# An antibody Fv against the helix and adjoining strands of a cupin domain protein

The binder covered a short helix and the neighbouring strand and loop surface of a cupin domain-containing protein from a Nitrospirota bacterium. The patch mixed acidic, polar and hydrophobic side chains.

Target sequence: MILRKASDMKRTWCGALIALLWLGGCAAVPSPGAPDFSRPEIADLQAQLERDPIRPGETVRITRLVESPDMSGLLVQIQGAMPPHFHKRTQEVIYLLRGEGMLQLGTERMPIKAGAVVRVPAGRMHTFTSQGPAPAVFFVVTTPRWDEQDRVMAPE

Starting Fv: VH: EVQLVESGGGLVQPGGSLRLSCAASGFGLFIFSMHWVRQAPGKGLEWVASISSLFGITSYADSVKGRFTISADTSKNTAYLQMNSLRAEDTAVYYCARASRRPDKLTGYYTNVIDYWGQGTLVTVSS VL: DIQMTQSPSSLSASVGDRVTITCRASQSIYNNLAWYQQKPGKAPKLLIYSASTLQSGVPSRFSGSRSGTDFTLTISSLQPEDFATYYCQQSFNNVFTFGQGTKVEIK

All structures and binding effects here were predicted, not measured, and may be mistaken. Residues were numbered sequentially along each chain, with binder positions marked VH or VL. Each design was built on the best one so far, called the baseline, and compared with it.

## Hydrophobic contacts along the helix

VH F32D was worth a look, because it was predicted to impair binding severely. In CDR-H1, VH F32 had rested against target E50, whereas the aspartate variant could not be placed reliably. Trading the ring for a negative charge beside a glutamate probably cost surface contact and added repulsion.

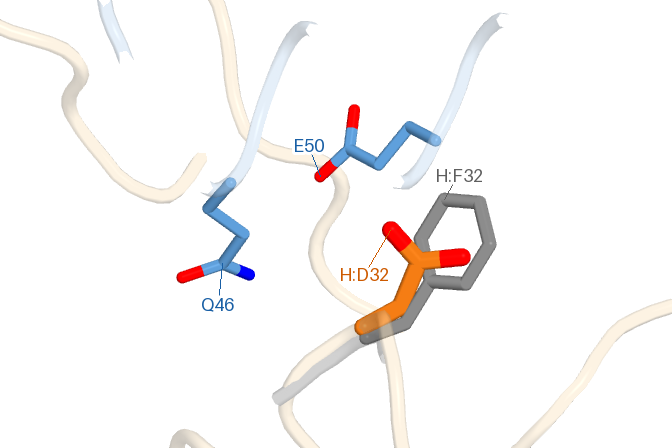
VH F32D, overlaid on the earlier pose near target Q46 and E50, with the old side chain gray, the new one orange and target residues blue. Only one of the repeated predictions is pictured each time, with dashes for its possible hydrogen bonds; the discussion ignores those that don't recur across predictions.

Here is what VH L54W did to the binder: it lowered predicted affinity. This CDR-H2 leucine had fitted against target Q46, L49 and R98. With tryptophan the binding mode became uncertain, perhaps because the rigid indole was too large for the space.

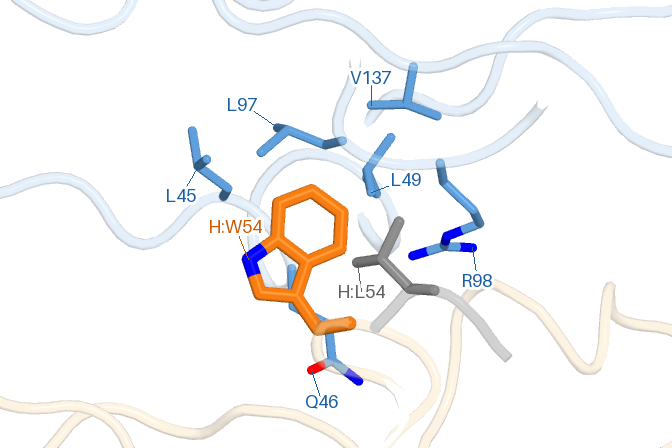
VH L54W with target L45, Q46, L49, L97, R98 and V137.

Taken on its own, VH Y110F appeared to disfavor binding in the model. The CDR-H3 tyrosine had lain against target D44 and A47, and phenylalanine gave no dependable pose. The missing hydroxyl may have suited the polar surroundings of the aspartate, although no hydrogen bond had been seen to explain the loss.

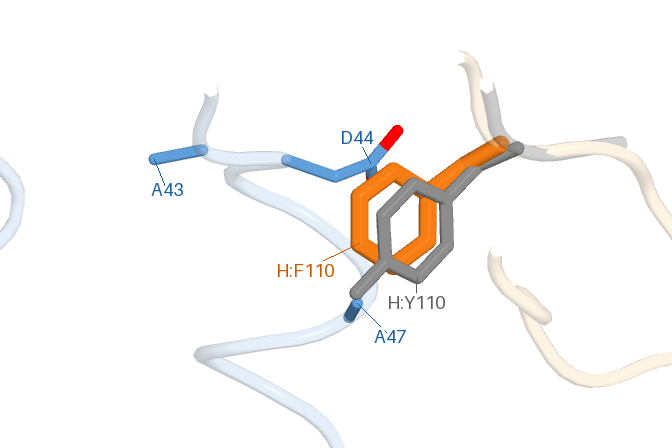
VH Y110F with target A43, D44 and A47.

## CDR-H2 beside target Q46

Carrying VH S52N, the binder improved on the baseline in predicted binding. Serine had made no lasting target contact, while asparagine formed a hydrogen bond to target Q46. The longer side chain, with an amide able to donate and accept, probably bridged a gap that serine could not. This design became the baseline.

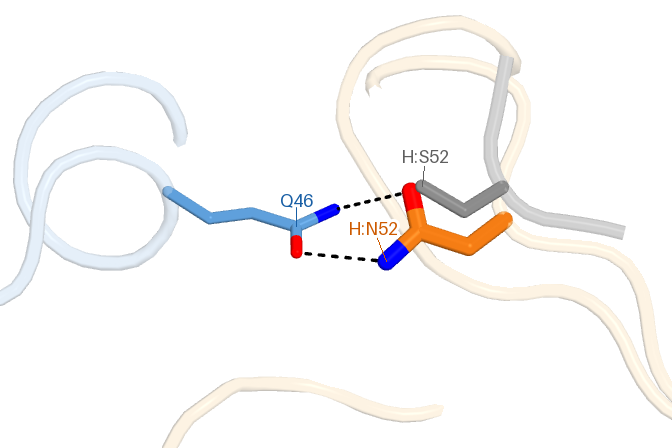
VH S52N with target Q46.

## CDR-H3 and CDR-H1 at the acidic face

The binder with VH R101N, G108V and Y110V was a far weaker predicted hit than the baseline. VH R101 had formed a salt bridge with target D44, lain along Q46, A47 and E50, and made a backbone hydrogen bond to E50. VH Y110 had covered target D44 and A47, while VH G108 had no stable contact. The variant had no trustworthy pose. Losing the charge and the ring was a plausible cause, but valine could also have strained the loop at the glycine position, and these effects could not be separated.

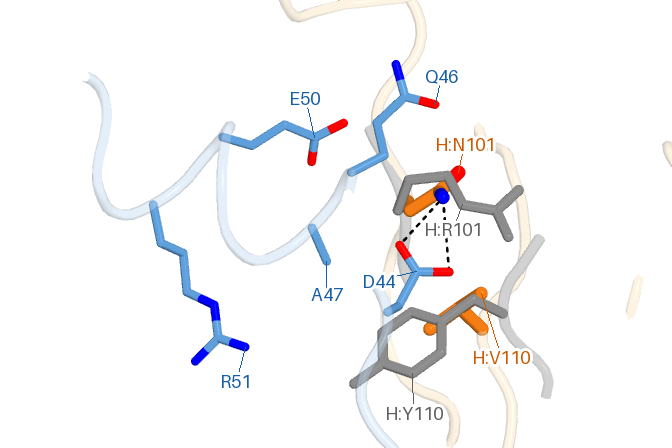
VH R101N and Y110V with target D44, Q46, A47, E50 and R51.

Following VH F32Q, the binder was expected to hold the target much less tightly. The ring contact with target E50 was gone, and no clear pose remained. Because neutral glutamine fared badly just as aspartate had, repulsion could not be the whole explanation. The ring itself probably mattered, either against the target or as support for the surrounding loops.

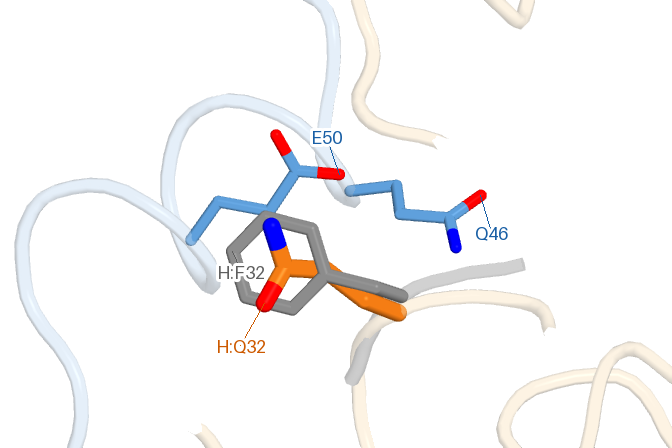
VH F32Q with target Q46 and E50.

The combination of VH F32Y, S100H and Y110S merited attention, because it sharply impaired modelled binding. Previously, VH F32 had met target E50, VH S100 had only grazed it, and VH Y110 had covered D44 and A47. The variant's position on the target was unresolved. Removing the VH Y110 ring may have contributed, but the design could not show whether tyrosine alone was tolerated at VH 32.

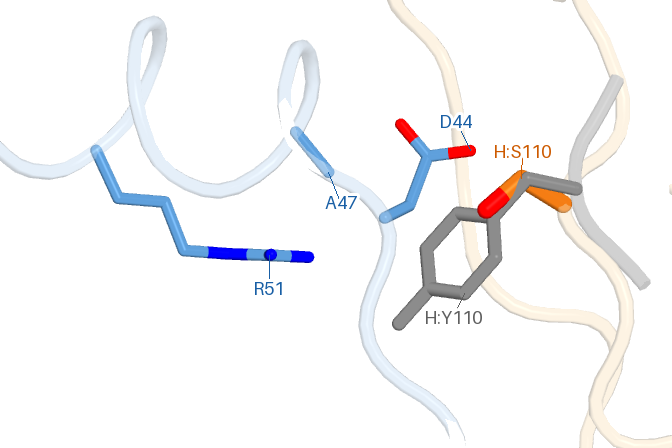
VH Y110S, overlaid on the earlier pose near target D44, A47 and R51.

## The strands and adjoining loop

As for what VH F30Y did, it raised predicted affinity. In the baseline, this CDR-H1 phenylalanine had leaned on target A134 and P135. Tyrosine kept those contacts, reached V137 and formed a hydrogen bond to Q77, while framework residue VH S75 gained contact with target P133. The hydroxyl seemed to add a polar partner without sacrificing the ring's fit. The mutation joined VH S52N in the baseline.

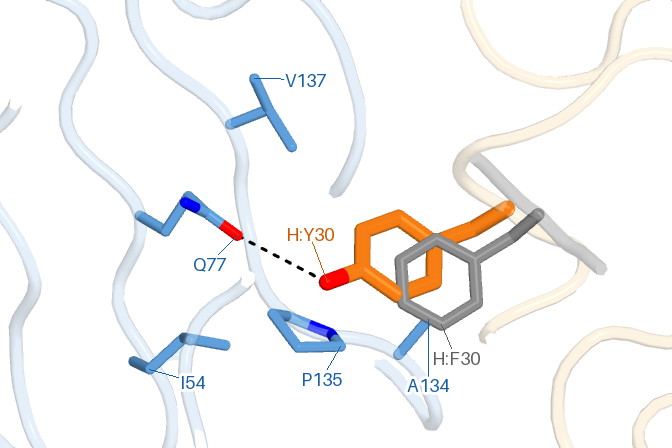
VH F30Y with target I54, Q77, A134, P135 and V137.

By itself, VH L54F appeared to work against computed binding. The leucine now sat against target Q46, L49, L97 and V137. Phenylalanine gave up Q46 and added L45 and R98, but its neighbours suffered: VH Y30 lost target V137, and VH F55 lost Q46 and L97. As with tryptophan, extra bulk seemed to crowd the site, so a wider reach for one residue did not make a better interface.

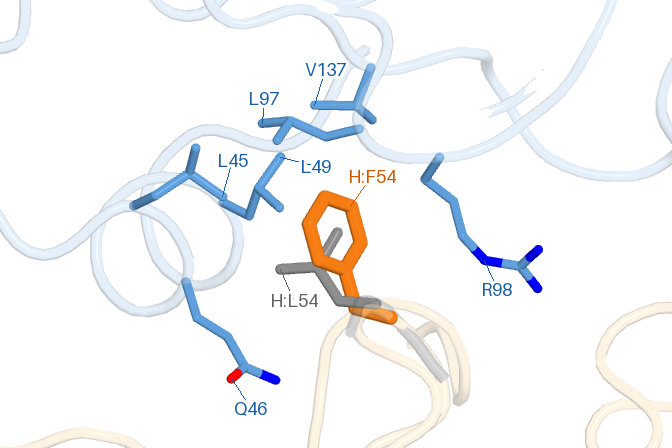
VH L54F with target L45, Q46, L49, L97, R98 and V137.

## The CDR-H3 rim and the patch around target L49

Carrying VH Y109L, the binder was essentially unchanged in predicted binding. The tyrosine had no persistent contact, whereas leucine touched target I42. The pairing was chemically reasonable but perhaps too peripheral to count, and it was not kept.

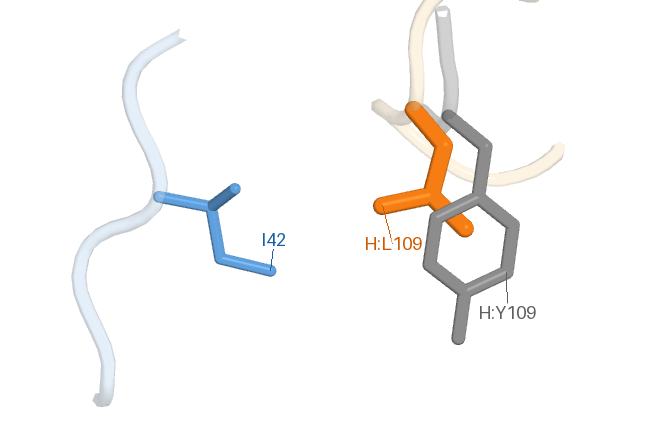
VH Y109L with target I42.

The binder with VH L54K came out as a much weaker computed hit than the baseline. Leucine's fit against target Q46, L49, L97 and V137 gave way to an uncertain pose. Lysine would have put a charge into a largely hydrophobic patch near target R98. Together with the aromatic variants, this suggested that both size and nonpolar character mattered here.

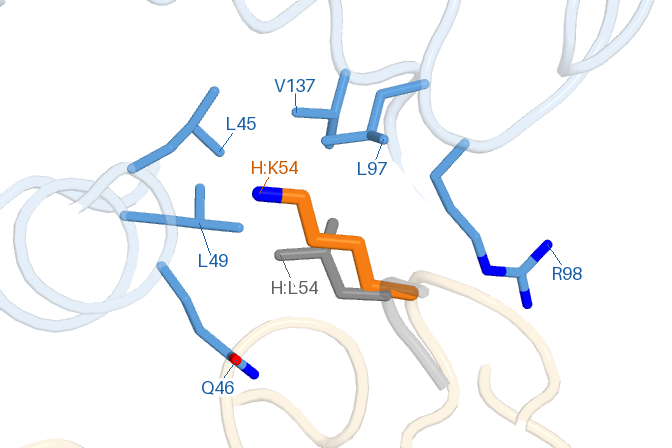
VH L54K, overlaid on the earlier pose near target L45, Q46, L49, L97, R98 and V137.

## The VL loops and CDR-H2

Following VL N93T, the binder was predicted to bind about as tightly as the baseline. Neither small polar residue engaged the target from this CDR-L3 position, which probably explained the indifference. The baseline stayed as it was.

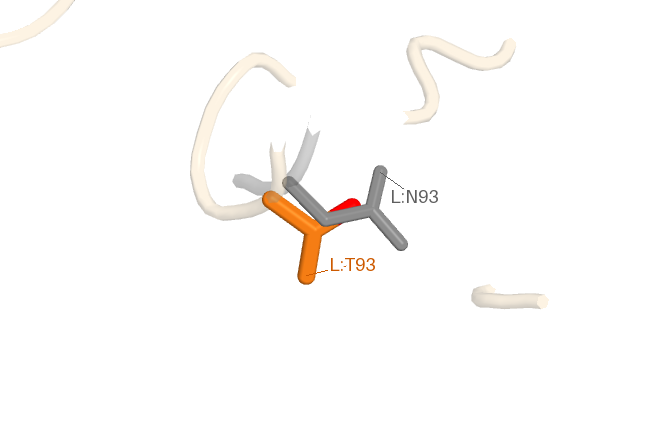
VL N93T, with no target residue close enough to draw.

VH S53Y, VH I57T and VL Y30N were worth a look, because together they improved predicted binding. VH S53 had made a backbone hydrogen bond to target R98, and tyrosine preserved it while also resting against that arginine. Framework residue VH T74 gained contact with target A134. VH 57 and VL 30 had no sustained contact before or after. An aromatic ring is a good partner for arginine, making VH S53Y a plausible contributor, but it was never tested alone. All three mutations entered the baseline.

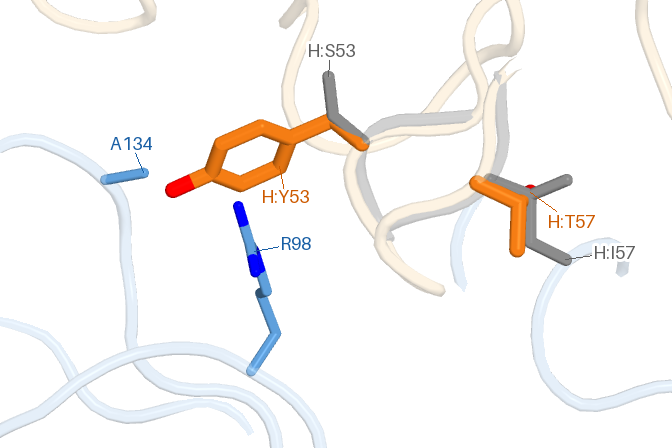
VH S53Y and I57T with target R98 and A134.

## CDR-H3 at target D44

Here is what VH R101H did: it greatly lowered predicted affinity. Histidine kept the backbone hydrogen bond to target E50 and still touched D44, Q46 and A47. However, the salt bridge to D44 became a hydrogen bond, and the close packing against E50 disappeared. VH L54 also lost target L97, and VH S75 lost P133. A shorter, mostly neutral side chain apparently could not replace arginine's reach and charge on this acidic face.

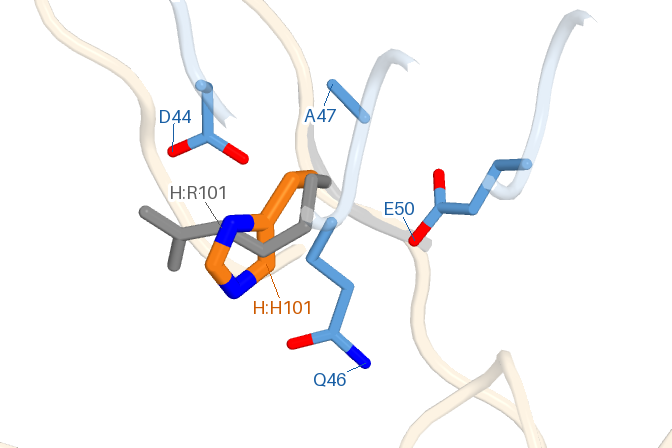
VH R101H with target D44, Q46, A47 and E50.

## Loop positions around the interface

Taken alone, VH G28R appeared neutral for modelled binding and was not retained. Neither residue held a target contact from this CDR-H1 position. VH Y30 lost its hydrogen bond to target Q77 and its contact with V137, and VH S75 lost P133. The contacts did not explain why these losses cost so little, which cautioned against crediting the earlier tyrosine gain to the hydrogen bond alone.

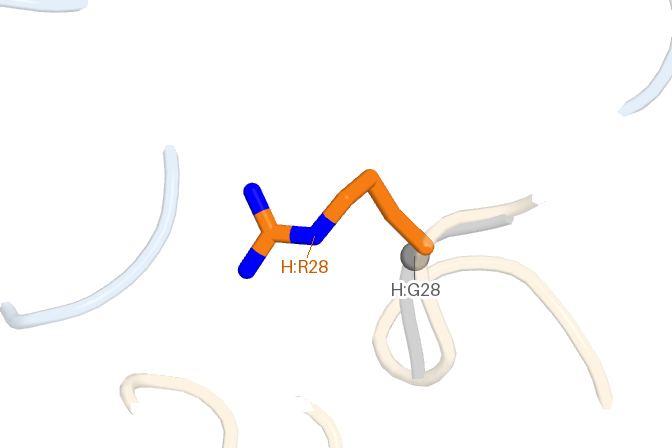
VH G28R, with no target residue near enough to show.

Carrying VH K105R, the binder matched the baseline in expected binding. This CDR-H3 swap preserved the positive charge, and neither side chain settled on the target. VH R101 lost its packing against target D44, though no loss of the salt bridge was seen. The mutation was not carried forward.

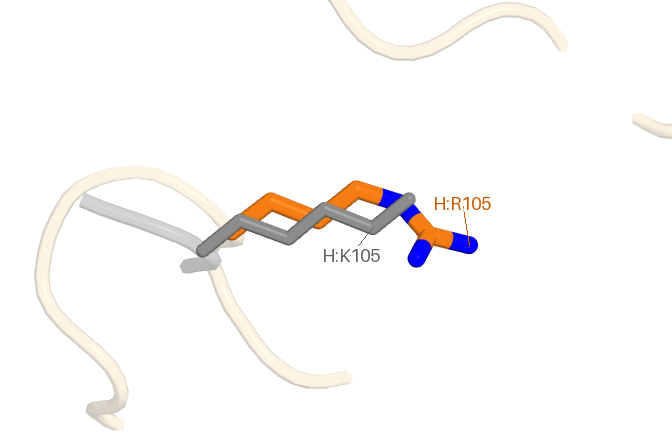
VH K105R, with no target residue in drawing range.

The binder with VH T111L, VL Q55E and VL F92Y was a predicted hit comparable to the baseline. These positions, in CDR-H3, CDR-L2 and CDR-L3, made no regular target contact before or after, and VH R101 again lost only its packing against target D44. The mutations probably lay too far from the target to matter, and none was kept.

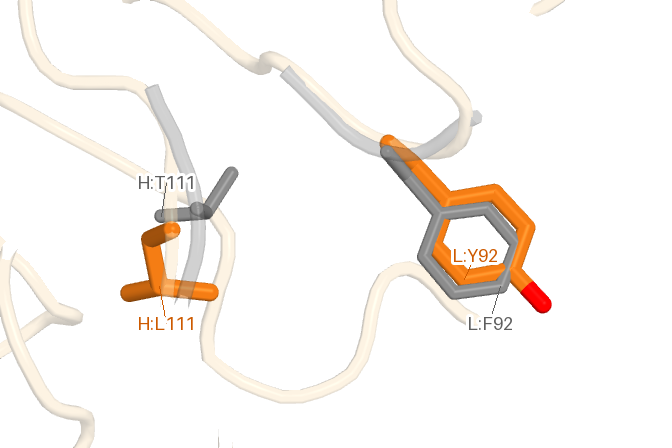
VH T111L and VL F92Y, with no target residue close enough to draw.

## What the target favored

The best design carried VH F30Y, S52N, S53Y and I57T, together with VL Y30N. Its predicted binding was far better than that of the starting Fv, with moderate confidence in the modelled interface.

Final Fv: VH: EVQLVESGGGLVQPGGSLRLSCAASGFGLYIFSMHWVRQAPGKGLEWVASINYLFGTTSYADSVKGRFTISADTSKNTAYLQMNSLRAEDTAVYYCARASRRPDKLTGYYTNVIDYWGQGTLVTVSS VL: DIQMTQSPSSLSASVGDRVTITCRASQSINNNLAWYQQKPGKAPKLLIYSASTLQSGVPSRFSGSRSGTDFTLTISSLQPEDFATYYCQQSFNNVFTFGQGTKVEIK

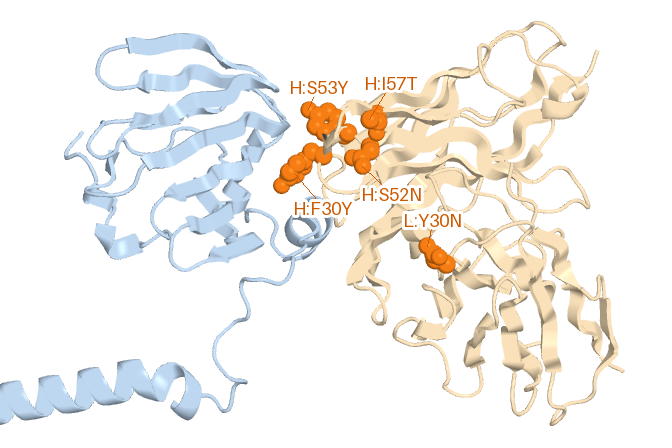
The whole final complex, with the target pale blue, the binder pale orange and side chains that differ from the start as orange spheres.

VH carried the modelled interface. Along the target helix, the predictions favored a long, positive arginine at VH 101 for D44, tyrosine at VH 110 over D44 and A47, phenylalanine at VH 32 against E50, and an amide at VH 52 for Q46. VH I31, never varied, added a backbone hydrogen bond to target Q46 and contact with L49 and E50.

Toward the strands, they favored a compact leucine at VH 54 among target L49, L97 and V137, flanked by VH F55, and tyrosine at VH 30 near Q77, A134 and P135. Tyrosine at VH 53 against target R98 was supported only as part of a combination.

The predictions argued against bulky rings or lysine at VH 54, aspartate or glutamine at VH 32, removing the VH Y110 hydroxyl, and giving up the charge and reach of VH R101. Mutations confined to positions that never engaged the target offered no computed advantage.